# Tuning a minibinder against an alpha/beta fold hydrolase

A phenylalanine stands out on this alpha/beta fold hydrolase, set in a mostly helical, hydrophobic site that also carries several arginines. The binder is a helical miniprotein of 88 residues. All structures and binding outcomes here are computed, and none comes from an assay.

Target: MARSWPRRGHAHRKVGHGELPERGENRRARQPRPYASGSVSPTPASRDLPMYGEETSAAPKKIHSGFVDLGALRVHHMHGGRGTPVVFIHGLGSSGYMEWRYNLEPFATRHRVLAPDLPGYGRTDKPRVRYTIPYFARFVRRYMHDCGLRSAAVIGASLGGRIALELALEEPKLVRKLVLVNTLGLGRPQVRIAQMAYGLVTIPRVGEAVMGFARDALSWAPRTIIRRVAARYSGASADLSRTMDDAYLDDLREMYATDGFHNAYLSTVRALVNPRALLGGHHDVTRRLNELKIPVQLIWGADDPLFPLAHAERAHTLIERSQLAVIDGAGHTPQAERPEEFNRVLHRFLDG

Starting binder: MISDENFEKMLKLVGNYIEAVRSGDLERRRILSVFLWNFFNGIIAIALMPPDKQSKVLDLYDEYFDRAFDGDFDEDSLEDFFDDLDDI

The two are predicted to dock like this:
């Protein structure tokens, strides 16, 4: 049975702000734009990426866009496949599709694949709440329960890795295997880096202006200019046609234009970047890593300017049942920068 | 890192962006949005550069902050900025 769409915020708020236009409409006839079109399907040059084309062969698309309701919260997710469940958790300013678009379909043959959009992101509802690590972890727990999962392998990137860690520490029976990709909170924060990266957005009105001109730039700037910005600060070997493809940029533009996103983004950043957090407070979990008794795979882009490889190496020494895979030539998003190597590591870990 | 002087210039340009939004100056709004978005999006990368490269990038921003503030900054100026930035 197809689930109804709105952004149920309609019924809750009646004004529709903060959510995508609500459905109650004959909305079932207007499906959400499926991410299956050019982004989940084999890539345009799929013959030079055999994992995407050849693994799925001529089979129909296995990954679909859909919605589930968690009480008052309407959740968008990419989902499909059959087998042991795998949950993919995106990072800050991303979505399940944007983060994992090269990594979902390859796993659908042996796994039930689930990639929810976190509250405040993508096409999931954007309530006015405090967007904290514990809040996101409770969301993932509730999402897994409502999807009928007793346990799953949980894969998180960046902020999503920190959320997956929180879930594994608080609900160890729920996480059968844990994968941490370039993950936040595995070392002492670099005060200078955190101060430069996100400190400015904590200043009242400055953060709101930053989100405003980000939305404007994304709506105005040609894709070529957006990619030049990314190239300046990416690793030297990053393939921006892959990490910043047209579907990614279209979804990024849409998300930045959506009511409630700016509040969710700023709330998330402000929860992560406070004086106590910068001094190794709330989200540095290195002291708890020895509590992890489940298998853990660390996957790290060697050139990540945000989270140095040293954080992964330290986490590896502290987590008894861990493996570390370093992906040379990749930066902060190895899952998109080197998807073939990333997916090979992930297949080996999930099936081993 | 960001000097106090460049921080002040950055805040003035954010103010100019806000004024462009309020006044409906679409062209200035668009140009400033791309320039400022590039700066804030790149702060981490700048912080992690070797000191020589970091200094050159910040000097380039100092020059173009002044041009953008004075209103002598159009789409061609954006192109020049990115070309100069690529040369570093």
């Amino acid at each position: 049975m197809a689930r109804s769409w709105p952004r149920r915020g309609h019924a809750h708020r009646k004004v529709g702000h903060g959510e995508l236009p609500e459905r109650g409409e004959n909305r079932r006839a207007r499906q959400p734009r499926p991410y299956a079109s050019g982004s989940v399907s084999p890539t345009p040059a799929s013959r030079d990426l055999p994992m995407y084309g050849e693994e799925t062969s001529a089979a129909p698309k296995k990954i679909h866009s859909g919605f589930v309701d968690l009480g008052a919260l309407r959740v968008h997710h990419m989902h499909g496949g059959r087998g042991t469940p795998v949950v993919f958790i995106h990072g800050l300013g991303s979505s399940g599709y944007m983060e994992w678009r090269y990594n979902l379909e390859p796993f659908a043959t042996r796994h039930r694949v689930l990639a929810p959009d976190l509250p405040g992101y993508g096409r999931t509802d954007k309530p006015r709440v405090r967007y904290t690590i514990p809040y996101f972890a409770r969301f993932v727990r509730r999402y897994m329960h409502d999807c009928g999962l007793r346990s799953a392998a949980v894969i998180g990137a960046s902020l999503g890795g920190r959320i997956a860690l929180e879930l594994a520490l608080e609900e160890p029976k729920l996480v059968r295997k844990l994968v941490l990709v370039n993950t936040l909170g595995l070392g002492r924060p670099q005060v200078r880096i955190a101060q430069m990266a996100y400190g400015l957005v904590t200043i009242p009105r400055v953060g709101e202006a930053v989100m405003g001109f980000a939305r404007d730039a994304l709506s105005w700037a040609p894709r070529t200019i957006i990619r030049r910005v990314a190239a300046r600060y990416s690793g030297a070997s990053a393939d921006l046609s892959r990490t910043m493809d047209d579907a990614y940029l279209d979804d990024l533009r849409e998300m930045y234009a959506t009511d409630g996103f700016h509040n969710a983004y700023l709330s998330t950043v402000r929860a992560l970047v406070n004086p106590r957090a910068l001094l190794g407070g709330h989200h540095d979990v290195t002291r708890r890593l020895n509590e992890l008794k489940i298998p853990v795979q660390l996957i790290w882009g060697a050139d990540d300017p945000l989270f140095p490889l040293a954080h992964a190496e330290r986490a590896h020494t502290l987590i008894e049942r861990s493996q570390l895979a370093v992906i040379d030539g990749a930066g902060h998003t190895p899952q998109a920068e080197r998807p073939e190597e990333f997916n090979r590591v992930l297949h080996r870990f999930l099936d081993g | 890192m960001i000097s106090d002087e460049n921080f002040e210039k950055m805040l003035k340009l954010v103010g100019n962006y806000i004024e462009a939004v309020r006044s409906g100056d679409l062209e200035r709004r668009r140009i400033l949005s791309v320039f400022l978005w590039n700066f804030f999006n790149g702060i981490i990368a700048i912080a992690l550069m070797p000191p020589d490269k970091q200094s050159k990038v910040l000097d380039l921003y100092d020059e173009y902050f002044d041009r953008a503030f004075d209103g002598d900054f159009d789409e061609d100026s954006l192109e020049d900025f990115f070309d100069d930035l690529d040369d570093i």

Every substitution is in the binder, and residues numbered 190 or higher belong to the target.

## Design 1

The substitutions are Y to I at position 17, F to H at 40 and Y to F at 61. Y17 hydrogen-bonds to D216 and the G212 and F213 backbone, F40 rests against L200, V210 and F213, and Y61 grazes Y233.

This binder is a weaker predicted hit than the starting sequence, which remains the running best. I17 and F61 make no lasting contact, and H40 only brushes A197 and V201. Lost hydrogen bonds and hydrophobic packing may both contribute.

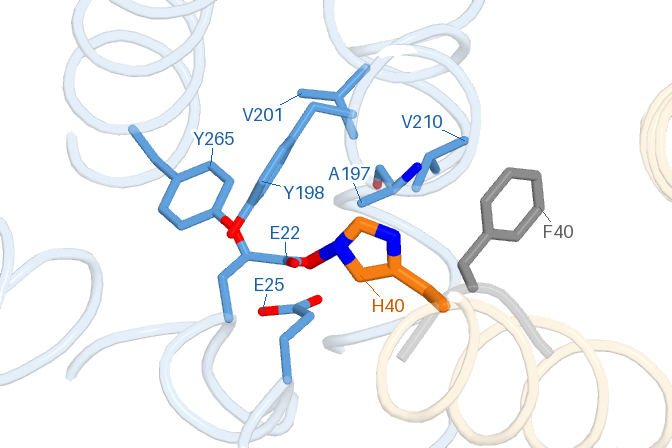
F to H at position 40 near A197, V201 and V210, with the old side chain gray, the new one orange and target residues blue. These views use one predicted model apiece and draw its polar contacts as dashes; some don't hold up in repeat predictions, and the text doesn't count them.

## Design 2

N to D at position 38 alters a helix 2 residue lying against V229.

The substitution is predicted to improve binding and is carried forward. D38 keeps V229 and adds a salt bridge to R232, which also gains a hydrogen bond from Y61. The likely benefit is complementary charge with almost no change in shape.

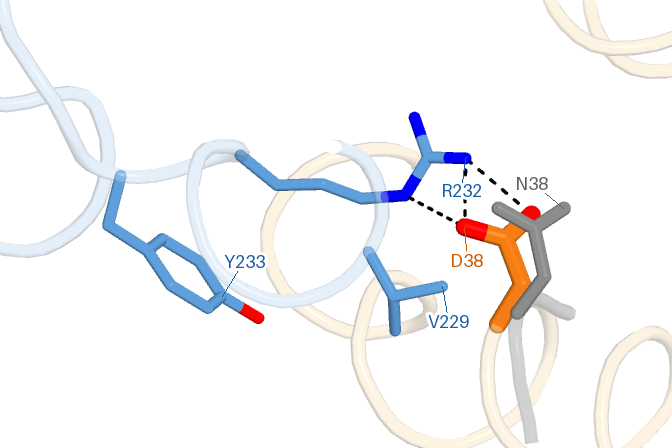
N to D at position 38, with target V229, R232 and Y233.

## Design 3

Helix 2 takes L to I at position 36, W to M at 37 and F to V at 40. All three originals touch F213, and W37 also spans A214, A217, L218, I226 and V229.

The modelled verdict is a probable large impairment. I36 retains F213, but M37 reaches only A217 and I226, and V40 has no stable partner. The smaller side chains presumably leave the hydrophobic surface underfilled.

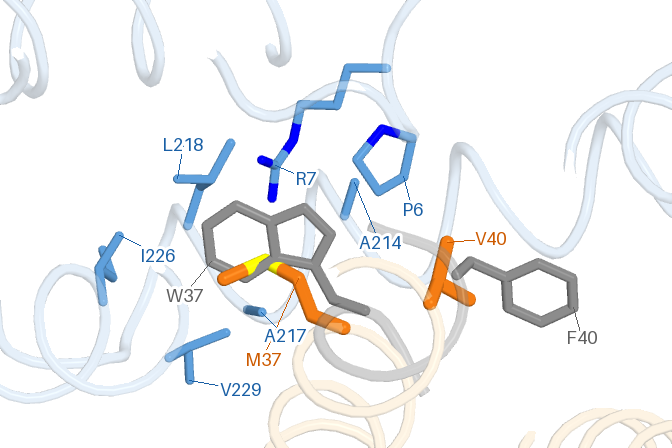
W to M at position 37 and F to V at 40, with target A217, I226 and V229.

## Design 4

D to E at position 4 lengthens a helix 1 residue with no persistent target contact.

The binder is predicted to be a comparable hit to the running best, which stays. E4 finds no steady partner either, which probably explains the tie.

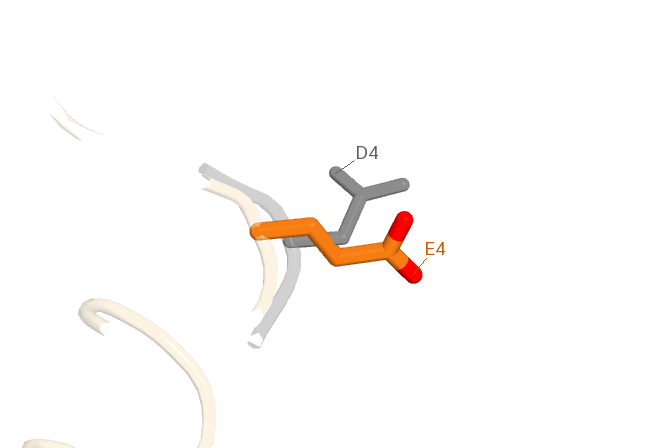
D to E at position 4, with no target residue near enough to draw.

## Design 5

This design combines S to N at position 33, D to N at 38 and L to T at 48. S33 nestles against F213, D216 and A217, hydrogen-bonding to W220 and the A217 backbone. D38 pairs with R232, and L48 touches I193 and P305.

The set greatly weakens predicted binding. No reliable bound arrangement emerges, so contacts cannot explain the drop, although N38 does undo the earlier gain.

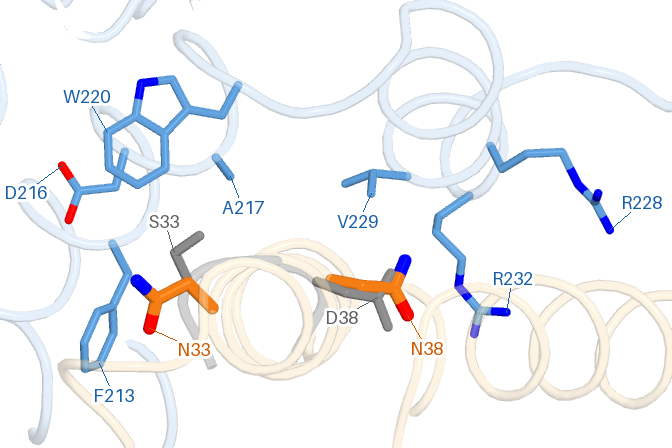
S to N at position 33 and D to N at 38, with target F213, A217 and R232.

## Design 6

Here we have S to A at position 33, D to V at 38 and I to V at 44. S33 and D38 make the polar links just described, while I44 contacts I193 and L306.

The prediction is a probable impairment. A33 keeps F213 and D216 without the hydrogen bonds, V38 only skims I225 and V229, and V44 moves to A194 and Y233. Losing the polar links is a plausible cause, but no substitution is isolated.

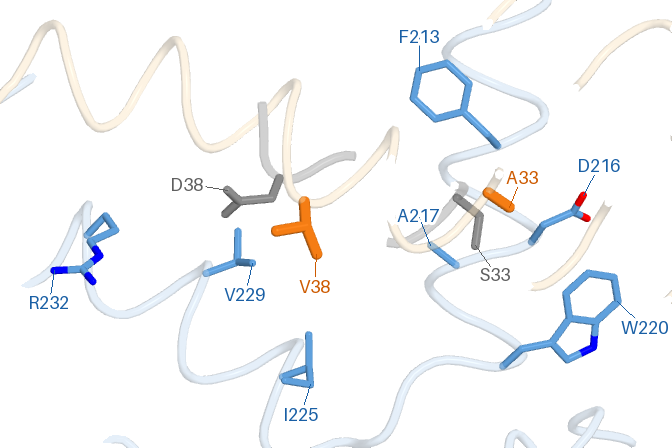
S to A at position 33 and D to V at 38, with target F213, D216 and R232.

## Design 7

V to I at position 14 enlarges a helix 1 residue that only just reaches A209 and F213.

This binder is a stronger predicted hit and becomes the running best. I14 settles onto F213, and the binder shifts, bringing L11 against L200. The extra carbon seems to close a small hydrophobic gap.

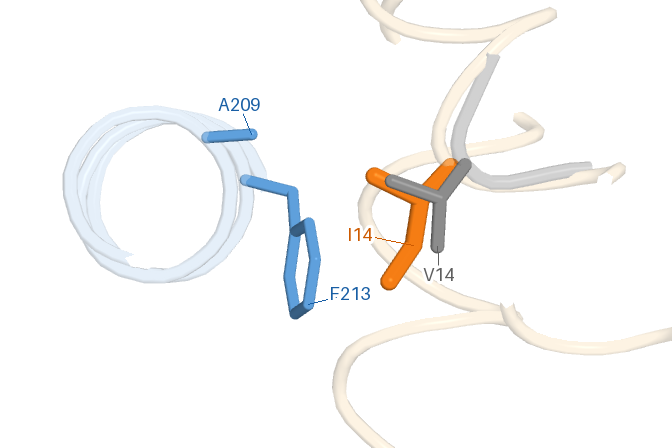
V to I at position 14 beside target A209 and F213, with the old binder overlaid on the new pose.

## Design 8

The substitutions are Y to I at position 17, S to A at 33 and W to Y at 37. All three originals contact F213, and Y17 and S33 also hydrogen-bond to the target.

Together they are expected to weaken binding severely. I17 disengages, A33 loses its hydrogen bond, and Y37 keeps the tryptophan's partners except F213. None now touches that phenylalanine, which may account for much of the loss.

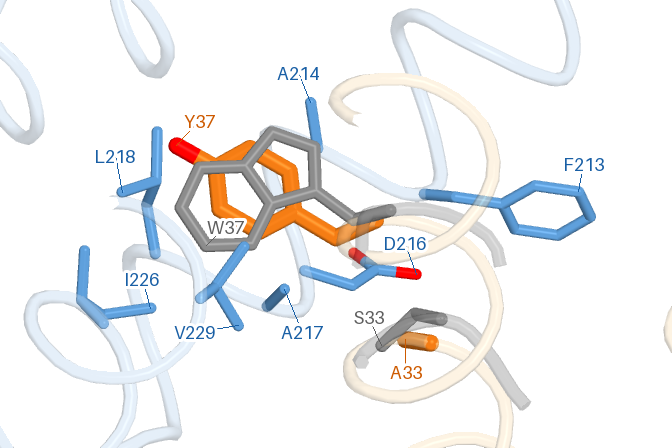
W to Y at position 37 and S to A at 33, with target F213, A217 and I226.

## Design 9

G to H at position 42 adds a side chain where helix 2 scarcely meets R232.

The computed result is a probable wash, and it is not kept. H42 leans on R232 and N41 hydrogen-bonds to Y233, but the bonds from Y61 to R232 and S33 to A217 disappear. Gains and losses may cancel.

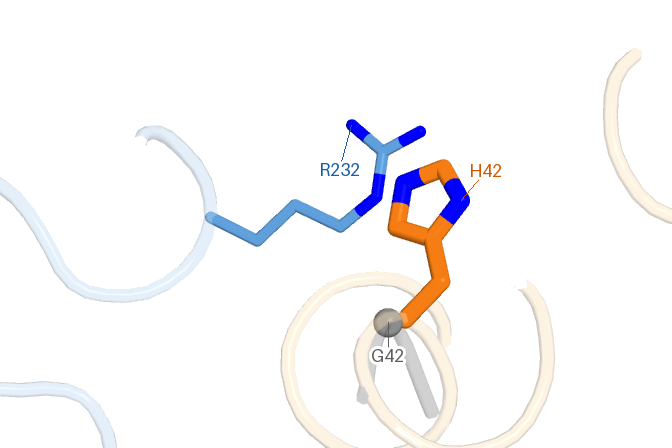
G to H at position 42, with target R232.

## Design 10

L to I at position 48 changes a residue now touching the target's loops at Q190, V191 and P305.

This is a comparable predicted hit, so the running best stands. I48 holds only P305, suggesting that the leucine's other contacts add little.

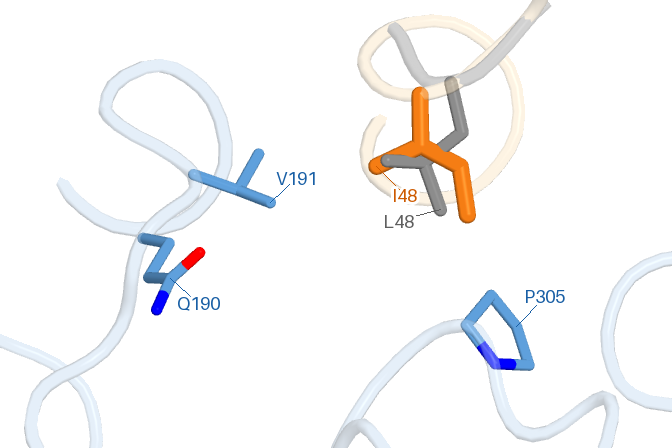
L to I at position 48, with target Q190, V191 and P305.

## Design 11

I to Y at position 14 puts an aromatic ring where isoleucine meets F213.

The substitution sharply weakens modelled binding. Y14 reaches both A209 and F213, but the binder moves, separating L11 from L200 and breaking the Y17 hydrogen bond to G212. Tyrosine probably overfills a space that isoleucine fits.

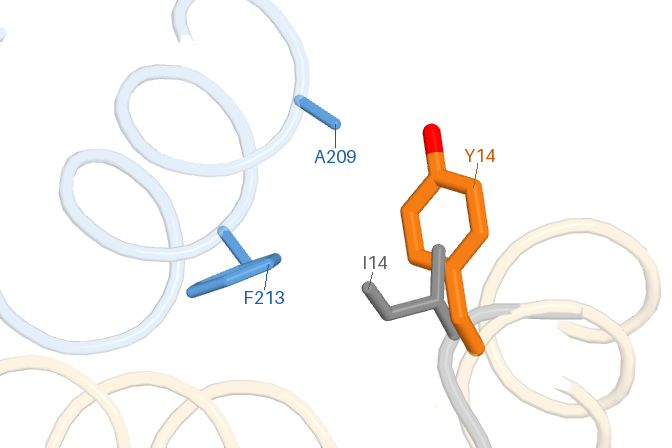
I to Y at position 14 beside target A209 and F213, with the old binder overlaid on the new pose.

## Design 12

L to R at position 26 charges a helix 2 residue in glancing contact with W220.

The prediction is a probable wash, and L26 stays. R26 is just as marginal against W220, so the position appears too peripheral to matter much.

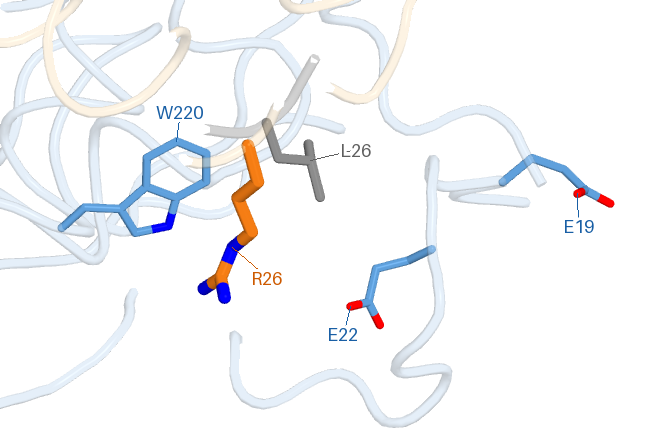
L to R at position 26, with target W220.

## Design 13

S to M at position 33 replaces the serine tucked against F213, D216 and A217.

The binder is a much weaker predicted hit than the running best. M33 keeps F213 and D216 but loses A217 and its backbone hydrogen bond, while I14 comes off F213. The longer side chain likely pushes the binder out of position.

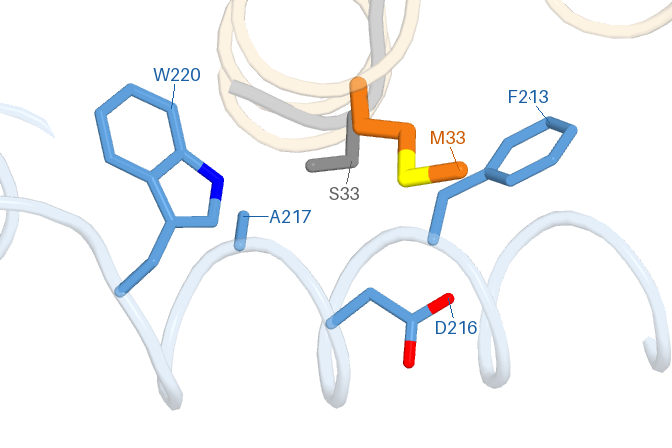
S to M at position 33, with target F213, D216 and A217.

## Design 14

This design joins R to E at position 22, G to H at 42 and L to N at 48. R22 has no steady partner, G42 grazes R232, and L48 lies against Q190, V191 and P305.

The combination improves predicted binding, and all three are carried forward. In a shifted pose, E22 forms a salt bridge with R205 and H42 hydrogen-bonds to R232. N48 touches P308 and hydrogen-bonds to Q190 and the P305 and L306 backbone. An amide plausibly suits loops with free backbone groups, and an acid suits R205. H42 alone made no clear difference, so the gain probably needs E22, N48 or both.

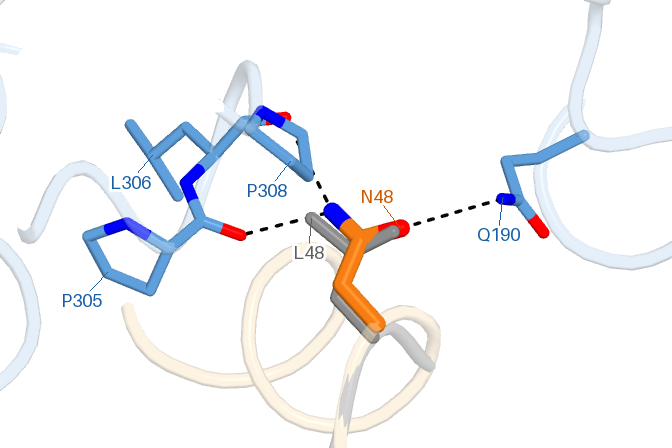
L to N at position 48 among target Q190, P305, L306 and P308, with the old binder overlaid on the new pose.

## Design 15

The substitutions are F to Q at position 40, E to D at 63 and A to V at 68. F40 covers L200, V210 and F213, while the other two, in helix 3, make no lasting contact.

The computed outcome is a probable impairment. Q40 retains only V210, and D63 and V68 remain unengaged, making the lost ring the main suspect.

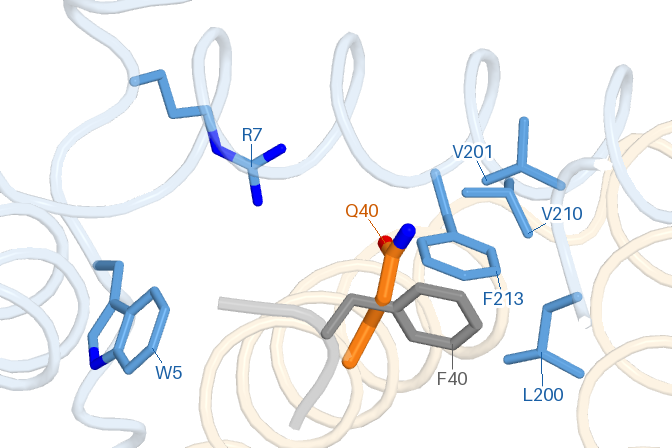
F to Q at position 40, with target L200, V201, V210 and F213.

## Design 16

F to Q at position 40 now comes alone, replacing the same ring against L200, V210 and F213.

It is predicted to weaken binding greatly. Q40 again holds only V210 as the binder shifts, supporting a need for hydrophobic bulk here. The contacts do not explain why the drop exceeds that of design 15.

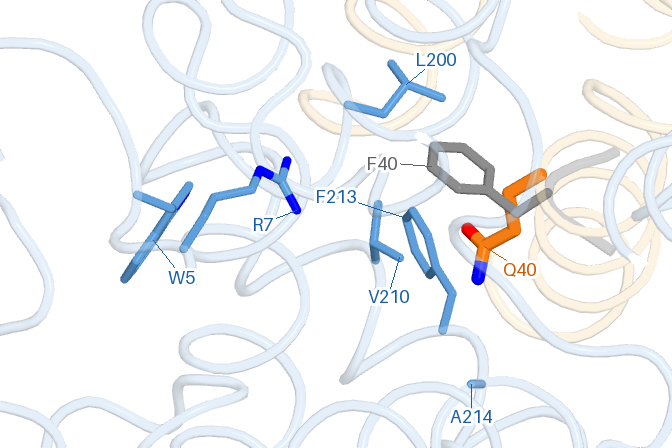
F to Q at position 40, with target L200, V210, F213 and A214.

## The overall best and what the target wants

Design 14 is the overall best, predicted to bind far better than the start through a confidently modelled interface. Its new residues are I14, E22, D38, H42 and N48.

Final binder: MISDENFEKMLKLIGNYIEAVESGDLERRRILSVFLWDFFNHIIAIANMPPDKQSKVLDLYDEYFDRAFDGDFDEDSLEDFFDDLDDI

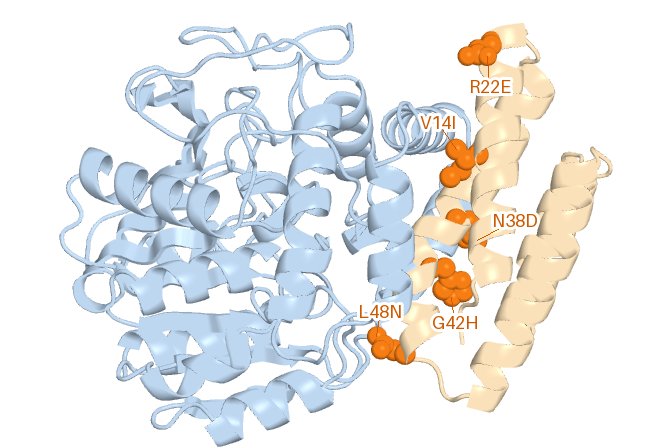
The final complex, with the target pale blue, the binder pale orange and side chains that differ from the start as orange spheres.

The predictions favor an aromatic core on the binder: F40 against L200, V210 and F213, W37 reaching from A214 to V229, and Y17 hydrogen-bonding around F213. The case for F40 is firmest, since the other two were replaced only in combinations. Beside F213, size appears to matter, with isoleucine preferred at position 14 and a small serine at 33.

Around that core, they favor polar partners, most clearly D38 for R232. E22 for R205, H42 for R232 and N48 for the target's loops are supported as a group. The helix 4 acids pair with R228 but were never varied. The predictions argue against smaller or polar residues at position 40, bulky ones at 14 or 33, and giving up the charge at 38.